# Editing a minibinder against ribonucleotide reductase subunit alpha

The target is ribonucleotide reductase subunit alpha from Alteromonadales, possibly just one domain of it. The site spans its N-terminal helix, several strands and loops, and its C-terminal stretch.

Target sequence: MSKFQELLTMSRYQPEPVKLLMLFTKANVESASNDVNKGFIEPVMCVDKLPNELSDYEALCKEADVINPDWDLVFLTSINADVDSSIIDKSMKSMVSDVQTGKNTSMYVVLDRQDNLVELVGS

Starting 81-residue minibinder: MKKAKTLEEAREALLELADEEEFLSVMPPLGEKDGDFYFIALRKSGSLVLVRYDSEDNEFVIVAEADDDDEEPFKRFRFLQ

Predicted starting complex, target first:
């Protein structure tokens, strides 16, 4: 069904409270061949939300569009909800760095606007 | 003498156990219960799972999963550096 809803469901099963970190990004395609888009991924905005602050993916995307509609992919990860805001800020900065450098991609689930999973391939 | 892993060590161990065989992504560890660590992971098949990692035996068990029968679970994007 919805991958976003599946992620929310799994986050609620965690034994400690969860906060989701979501980095909205722009996928700048330089070339496209059959089956693969190639390009750069540019961070646009990052939000943190508790699972109970989220409803469905369409609502999340509409909220993001009000702030800035120029994005294509959402990188999702999680953190313990009880951490200080400074730790949240550091984690968000790490997400931005990971996207800019293409590192640590195994920490993230990536969705497009249509709630499709996206696999990041590198070389 | 302490045998327990930290949350970070447990995630690294889980990734080593499964990184070539099963999981595309393992989200950061969020907590432990009764000495076990729980992770949200994404399988290469496209299914999301909750994993219980047993650090004493260095093993894992899938304790919840979303069953989704997608023929093409992933779209692909290649990073340029």
């Amino acid at each position: 069904m919805s991958k976003f809803q599946e992620l929310l469901t799994m986050s609620r099963y965690q034994p400690e409270p969860v906060k989701l970190l979501m980095l909205f990004t722009k996928a700048n395609v330089e070339s496209a061949s059959n089956d693969v888009n190639k390009g750069f991924i540019e961070p646009v905005m990052c939000v943190d939300k508790l699972p109970n602050e989220l409803s469905d993916y369409e609502a999340l995307c509409k909220e993001a569009d009000v702030i800035n509609p120029d994005w294509d992919l959402v990188f999702l990860t999680s953190i313990n909800a009880d951490v200080d805001s400074s730790i949240i800020d550091k984690s968000m900065k790490s997400m931005v760095s990971d996207v800019q450098t293409g590192k640590n991609t195994s920490m993230y689930v990536v969705l497009d606007r249509q709630d499709n999973l996206v696999e990041l391939v590198g070389s | 003498m302490k045998k327990a892993k930290t949350l970070e060590e447990a995630r690294e161990a889980l990734l080593e156990l499964a990184d070539e065989e099963e999981f595309l992504s393992v989200m950061p560890p969020l907590g432990e219960k009764d000495g076990d660590f729980y992770f949200i992971a994404l399988r290469k098949s496209g299914s999301l799972v909750l994993v219980r990692y047993d650090s004493e035996d260095n093993e894992f068990v899938i304790v919840a999963e979303a069953d989704d029968d997608d023929e093409e679970p992933f779209k692909r994007f290649r990073f340029l550096q």

All structures and binding effects here are computed, and none is measured. Each mutant is compared with the parent sequence, meaning the best design so far.

## L15F

Binder Leu15, in the first helix, only grazes target Ser106. When L15F is modeled, the complex is about as stable as before, so the parent stays. Phenylalanine does rest against Ser106, but one small polar partner probably offers the ring little.

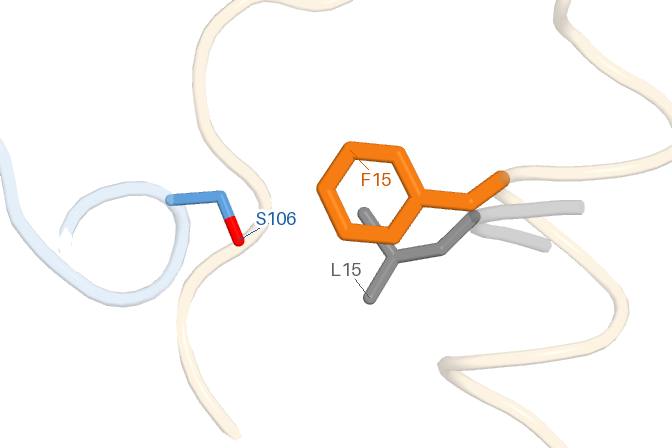
L15F beside target Ser106, with the old side chain gray, the new one orange and the target blue. Throughout, dashed lines are the polar contacts of just the one model drawn; the discussion ignores those that don't recur across predictions.

## L30A

Binder Leu30 sits in a loop against target Gln14, Val18, Ser78 and Ile79, its backbone hydrogen-bonded to Asn80. Of the parent and the L30A mutant, the better predicted binder is the mutant, which becomes the parent.

Alanine trades target Ser78 and Ile79 for Glu16, while binder Pro28 gains a backbone hydrogen bond to Ser78. Leucine's shape may have kept the loop from settling.

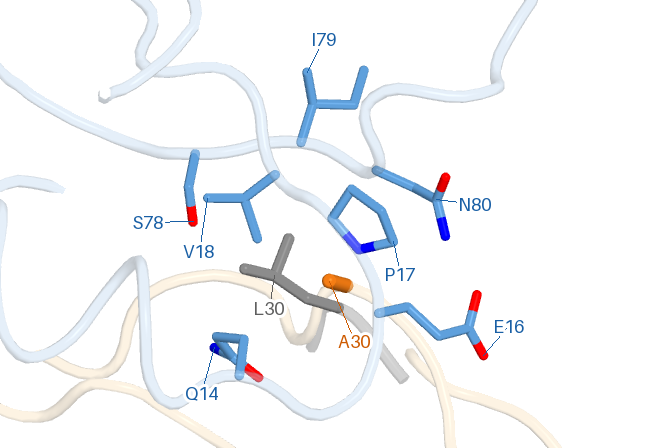
L30A among target Gln14, Glu16, Val18, Ser78 and Asn80.

## A30L and L80K

Binder Ala30 touches target Gln14, Glu16 and Val18, while Leu80, in the binder's tail, lies against target Glu30 and Lys38 through Phe40. In this model, the pair appears to weaken binding, and it is dropped.

The restored leucine makes only glancing contact, and binder Pro28 loses its hydrogen bond. Lys80 exchanges packing for a salt bridge to target Glu30. The previous mutant implicates Leu30, leaving the lysine's share unclear.

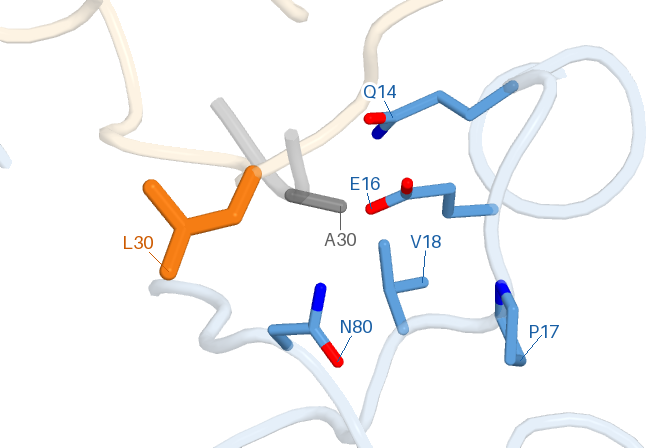
A30L near target Gln14, Glu16, Val18 and Asn80.

## M27L and F79Y

Binder loop residue Met27 touches target Leu7 and Thr77. Phe79, on the binder's fifth strand, contacts target Ile41, Gly102 and Leu120. Against the parent sequence, this mutant is predicted to bind better, and both edits carry forward.

Leu27 meets target Thr77 and Tyr108. Tyr79 keeps the ring's packing and adds target Val99, hydrogen-bonding to its backbone. That hydroxyl plausibly helps, though neither edit is tested alone.

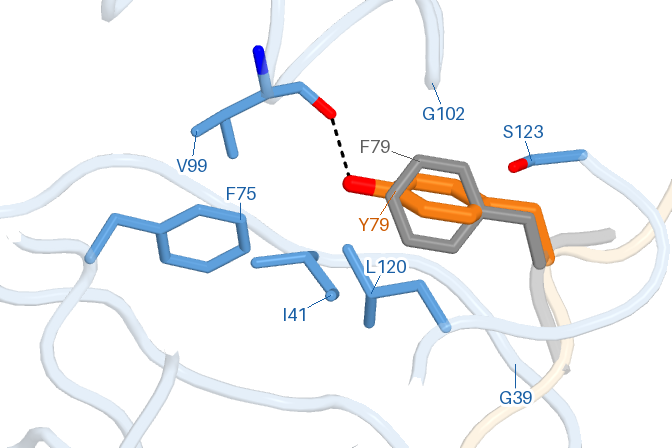
F79Y among target Ile41, Val99, Gly102 and Leu120.

## K75D

On the fifth strand, binder Lys75 forms a salt bridge with target Asp112 and backbone hydrogen bonds with Leu117 and Glu119. K75D yields a binder expected to grip about as firmly, and it is not kept.

Aspartate puts like charges together, but the backbone bonds survive. A new salt bridge from binder Glu72 to target Lys3 may compensate.

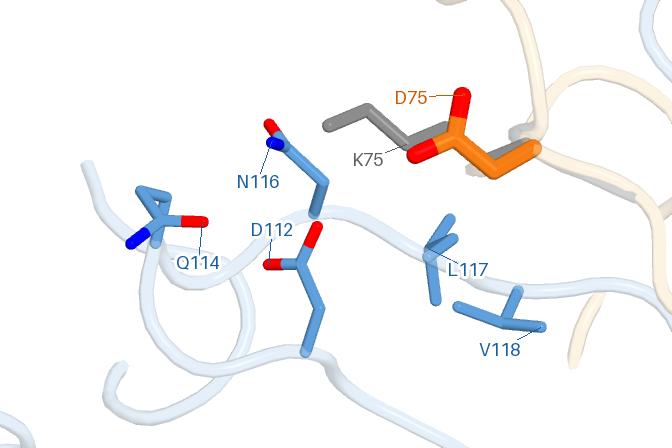
K75D near target Asp112, Asn116 and Leu117.

## L27I and P28W

Binder Leu27 contacts target Thr77 and Tyr108, and its neighbor Pro28 engages target Ser78 and Met107. When both edits are modeled, the complex is greatly destabilized, so the parent stands.

Ile27 moves to target Val109, and Trp28 loses proline's contacts while hardly making its own. Branching near the backbone and losing proline's rigidity could both distort this loop.

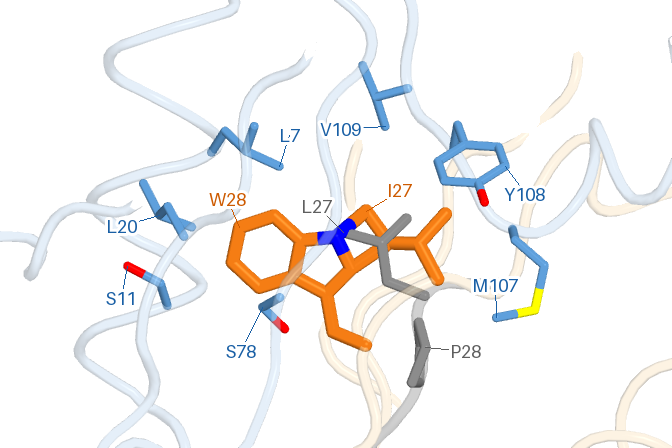
L27I and P28W near target Ser78, Met107, Tyr108 and Val109.

## L27S and A64V

Binder Leu27, against target Thr77 and Tyr108, now changes along with fourth-strand Ala64, which faces target Met10 and Tyr13. Between parent and mutant, the prediction favors the parent.

Val64 keeps the same partners, whereas Ser27 merely brushes the target. Lost hydrophobic packing at position 27 seems the likelier cause.

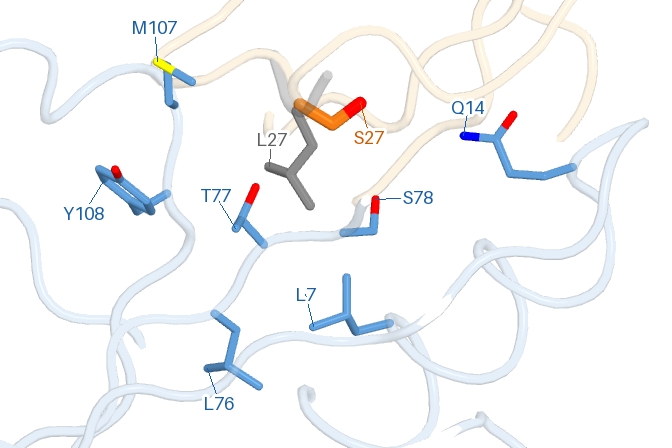
L27S near target Thr77, Ser78, Met107 and Tyr108.

## V26I, A30I, L48F and R78E

Binder Val26 pairs its backbone with target Ser106, and binder Ala30 touches target Gln14 and Val18. On the binder's third and fifth strands, Leu48 meets target Glu6 and Leu7, and Arg78 meets target Val36, Lys38 and Val121. In this model, the combination appears to improve binding, and all four edits carry forward.

Ile26 keeps the backbone bond. Ile30 adds packing with target Glu16 and Ser78 through Asn80, suggesting that leucine's problem was shape rather than size. Phe48 extends to target Lys3, Val109 and Leu117, bridging two parts of the site. Glu78 removes a positive charge beside target Lys38. The credit cannot be divided among them.

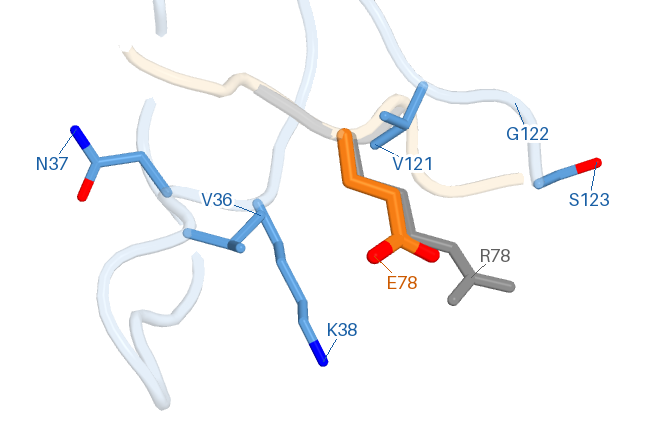
R78E near target Val36, Lys38 and Val121.

## I40V and A64I

Binder Ile40, on the second strand, covers target Leu7, Met10, Ser11 and Gln14, while binder Ala64 faces target Met10 and Tyr13. Predicted binding is essentially unchanged from the parent sequence, which stays.

Val40 gives up target Leu7 and Ser11, and Ile64 finds no new partners. Either both edits are tolerated or their effects cancel.

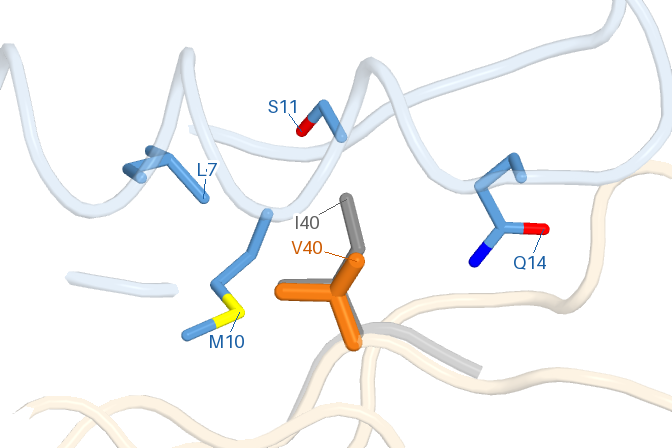
I40V beside target Leu7, Met10, Ser11 and Gln14.

## L42F and E78F

Binder Leu42, on the second strand, touches target Leu117, and binder Glu78 lies against target Lys38 and Val121. The two phenylalanines yield a binder computed to grip less firmly, and both are dropped.

Phe42 adds target Lys3 and Phe78 adds target Val36, but binder Pro28 loses its hold on target Ser78 and Met107. The added bulk may cost a better fit elsewhere.

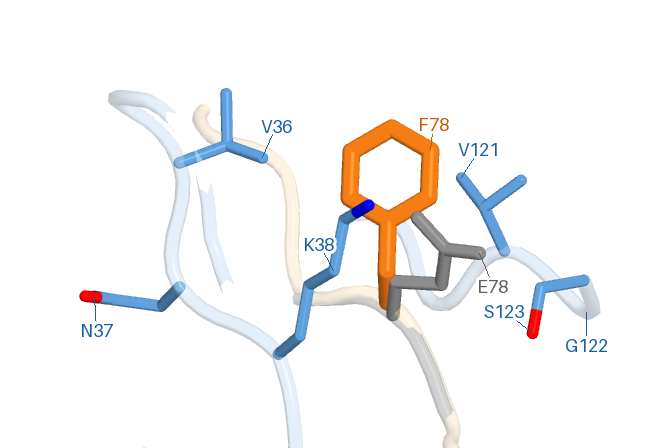
E78F near target Val36, Lys38 and Val121.

## A64E

Binder Ala64 rests on Met10 and Tyr13 of the target's N-terminal helix. Modeling A64E destabilizes the complex, so alanine stays.

Glutamate touches the same residues. Since isoleucine appears tolerated here, the likely problem is a charge against a largely nonpolar patch.

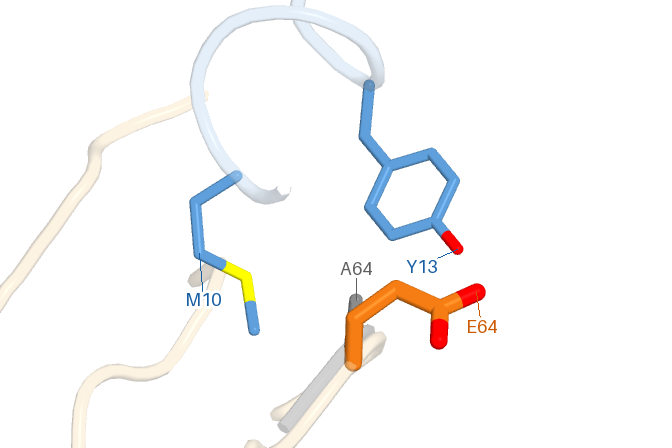
A64E against target Met10 and Tyr13.

## R11S and L50V

Arg11, in the binder's first helix, hydrogen-bonds to target Ser106 and touches Met107. Binder Leu50, on the third strand, meets target Tyr13 and Gln14. Of the two designs, the parent is the better predicted binder and is retained.

Ser11 makes no lasting contact, while Val50 still packs, now against target Met10 and Tyr13. Losing arginine's hydrogen bonds is a plausible cause, though it is not isolated.

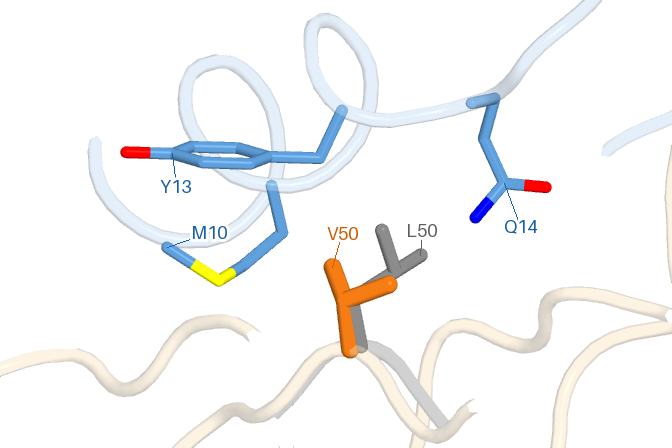
L50V near target Met10, Tyr13 and Gln14.

## R11Y, P28A, P73Y and E78S

Binder Arg11 and Pro28 together engage target Ser78, Ser106 and Met107. Binder loop residue Pro73 skims target Leu117, and binder Glu78 contacts target Lys38 and Val121. In this model, the mutant appears far worse at binding and is discarded.

Tyr11 and Tyr73 scarcely reach the target. Ala28 shifts its hydrogen bond to target Thr77, and Ser78 leaves target Lys38 while bonding to Val121's backbone. Binder Tyr79 also loses a backbone bond to that valine. Several losses probably accumulate.

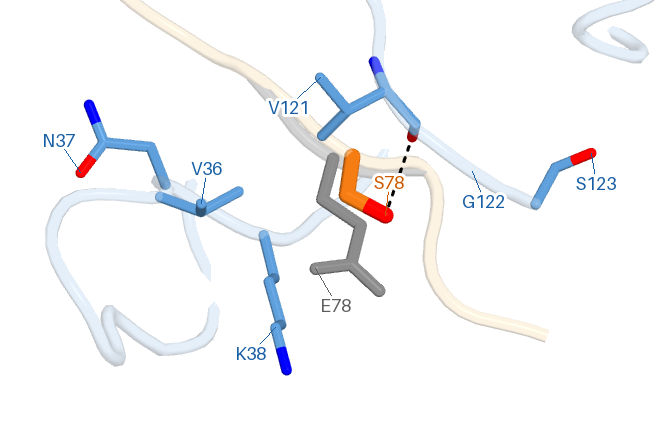
E78S near target Asn37, Lys38 and Val121.

## L42M, F48L, F77K and L80K

Binder Leu42 and Phe48 share target Leu117, and binder Leu80 covers target Glu30 and Lys38 through Phe40. Binder Phe77 nestles among target Ala27, Phe40, Ile41 and Leu120, its backbone paired with Glu119 and Val121. Against the parent sequence, this mutant is predicted to be a much poorer binder, and nothing is kept.

The binder shifts position, and neither lysine holds a contact. Met42 retains target Leu117, while Leu48 touches only target Glu6 and Leu7. Putting charge into Phe77's hydrophobic pocket is the leading suspect among the four edits.

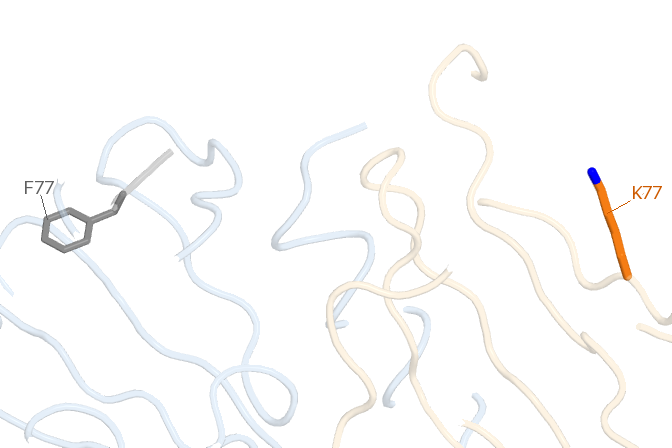
F77K, with the old binder overlaid on the new pose and no target residue close enough to draw.

## S25V and E78R

Binder Ser25, on the first strand, hydrogen-bonds to the backbone of target Tyr108, and binder Glu78 neighbors target Lys38. These edits yield a looser predicted grip, so the parent stays.

Val25 touches target Ser106 and Tyr108 but lacks the hydroxyl for that bond. Arg78 gains a hydrogen bond to target Gly122, yet brings positive charge near Lys38. Either change could be responsible.

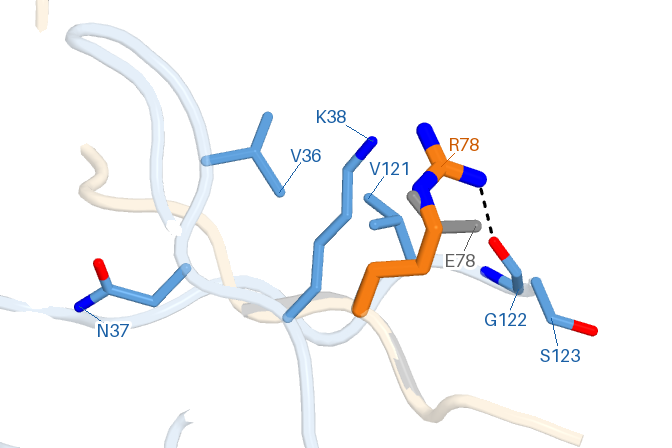
E78R near target Lys38, Val121, Gly122 and Ser123.

## E65D

Binder Glu65, on the fourth strand, has only marginal contact with target Met10. When E65D is modeled, the complex is essentially unaffected, and the parent is kept. Aspartate is just as peripheral, which probably explains the result.

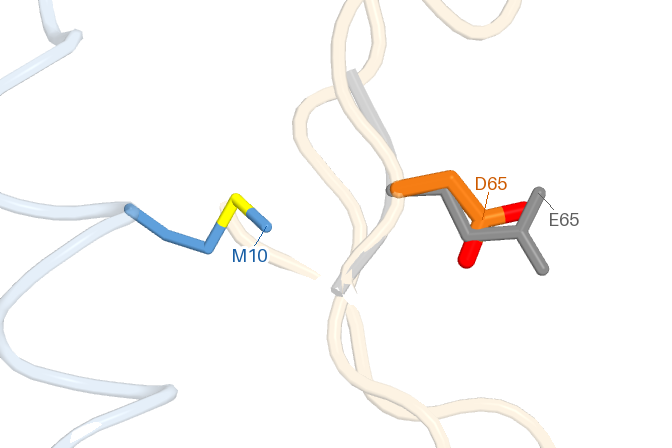
E65D beside target Met10.

## The resulting design

The best design comes from the V26I, A30I, L48F and R78E mutant. Relative to the start, it carries V26I, M27L, L30I, L48F, R78E and F79Y. It is predicted to bind far better, with a confidently modeled interface.

Final sequence: MKKAKTLEEAREALLELADEEEFLSILPPIGEKDGDFYFIALRKSGSFVLVRYDSEDNEFVIVAEADDDDEEPFKRFEYLQ

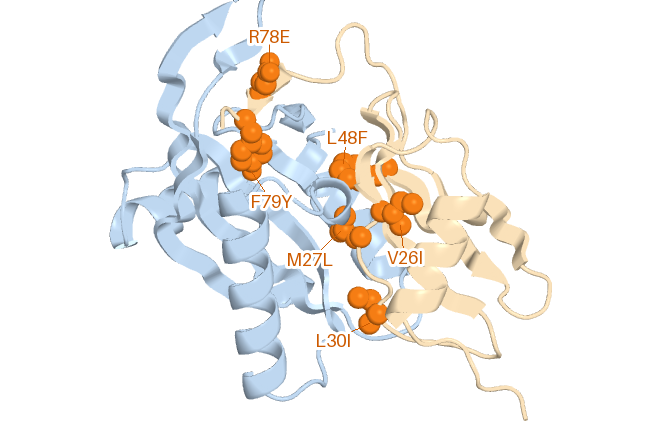
The final complex, with the target pale blue, the binder pale orange and side chains that differ from the start as orange spheres.

## What this target wants

The predictions favor a binder strand, residues 75 to 79, whose backbone pairs with target Leu117, Glu119 and Val121 on one side and Asn37 and Gly39 on the other. Its aromatics, Phe77 and Tyr79, cover target Ile41 and Leu120, with binder Leu80 packing alongside. Glutamate looks preferable at binder position 78, though it never changes alone.

Against the target's N-terminal helix, the favored binder face is nonpolar: Phe48, aliphatic residues at 40 and 50, and an uncharged residue at 64. Elsewhere on the binder, the models favor Arg11 and Ser25 for hydrogen bonds, Leu27 and Pro28 in the loop, and isoleucine or alanine over leucine at 30.

They disfavor glutamate at binder position 64 and, on the evidence of combined edits, lysine at 77 or 80 and replacements for Pro28. Extra bulk or an added salt bridge does not reliably improve predicted binding.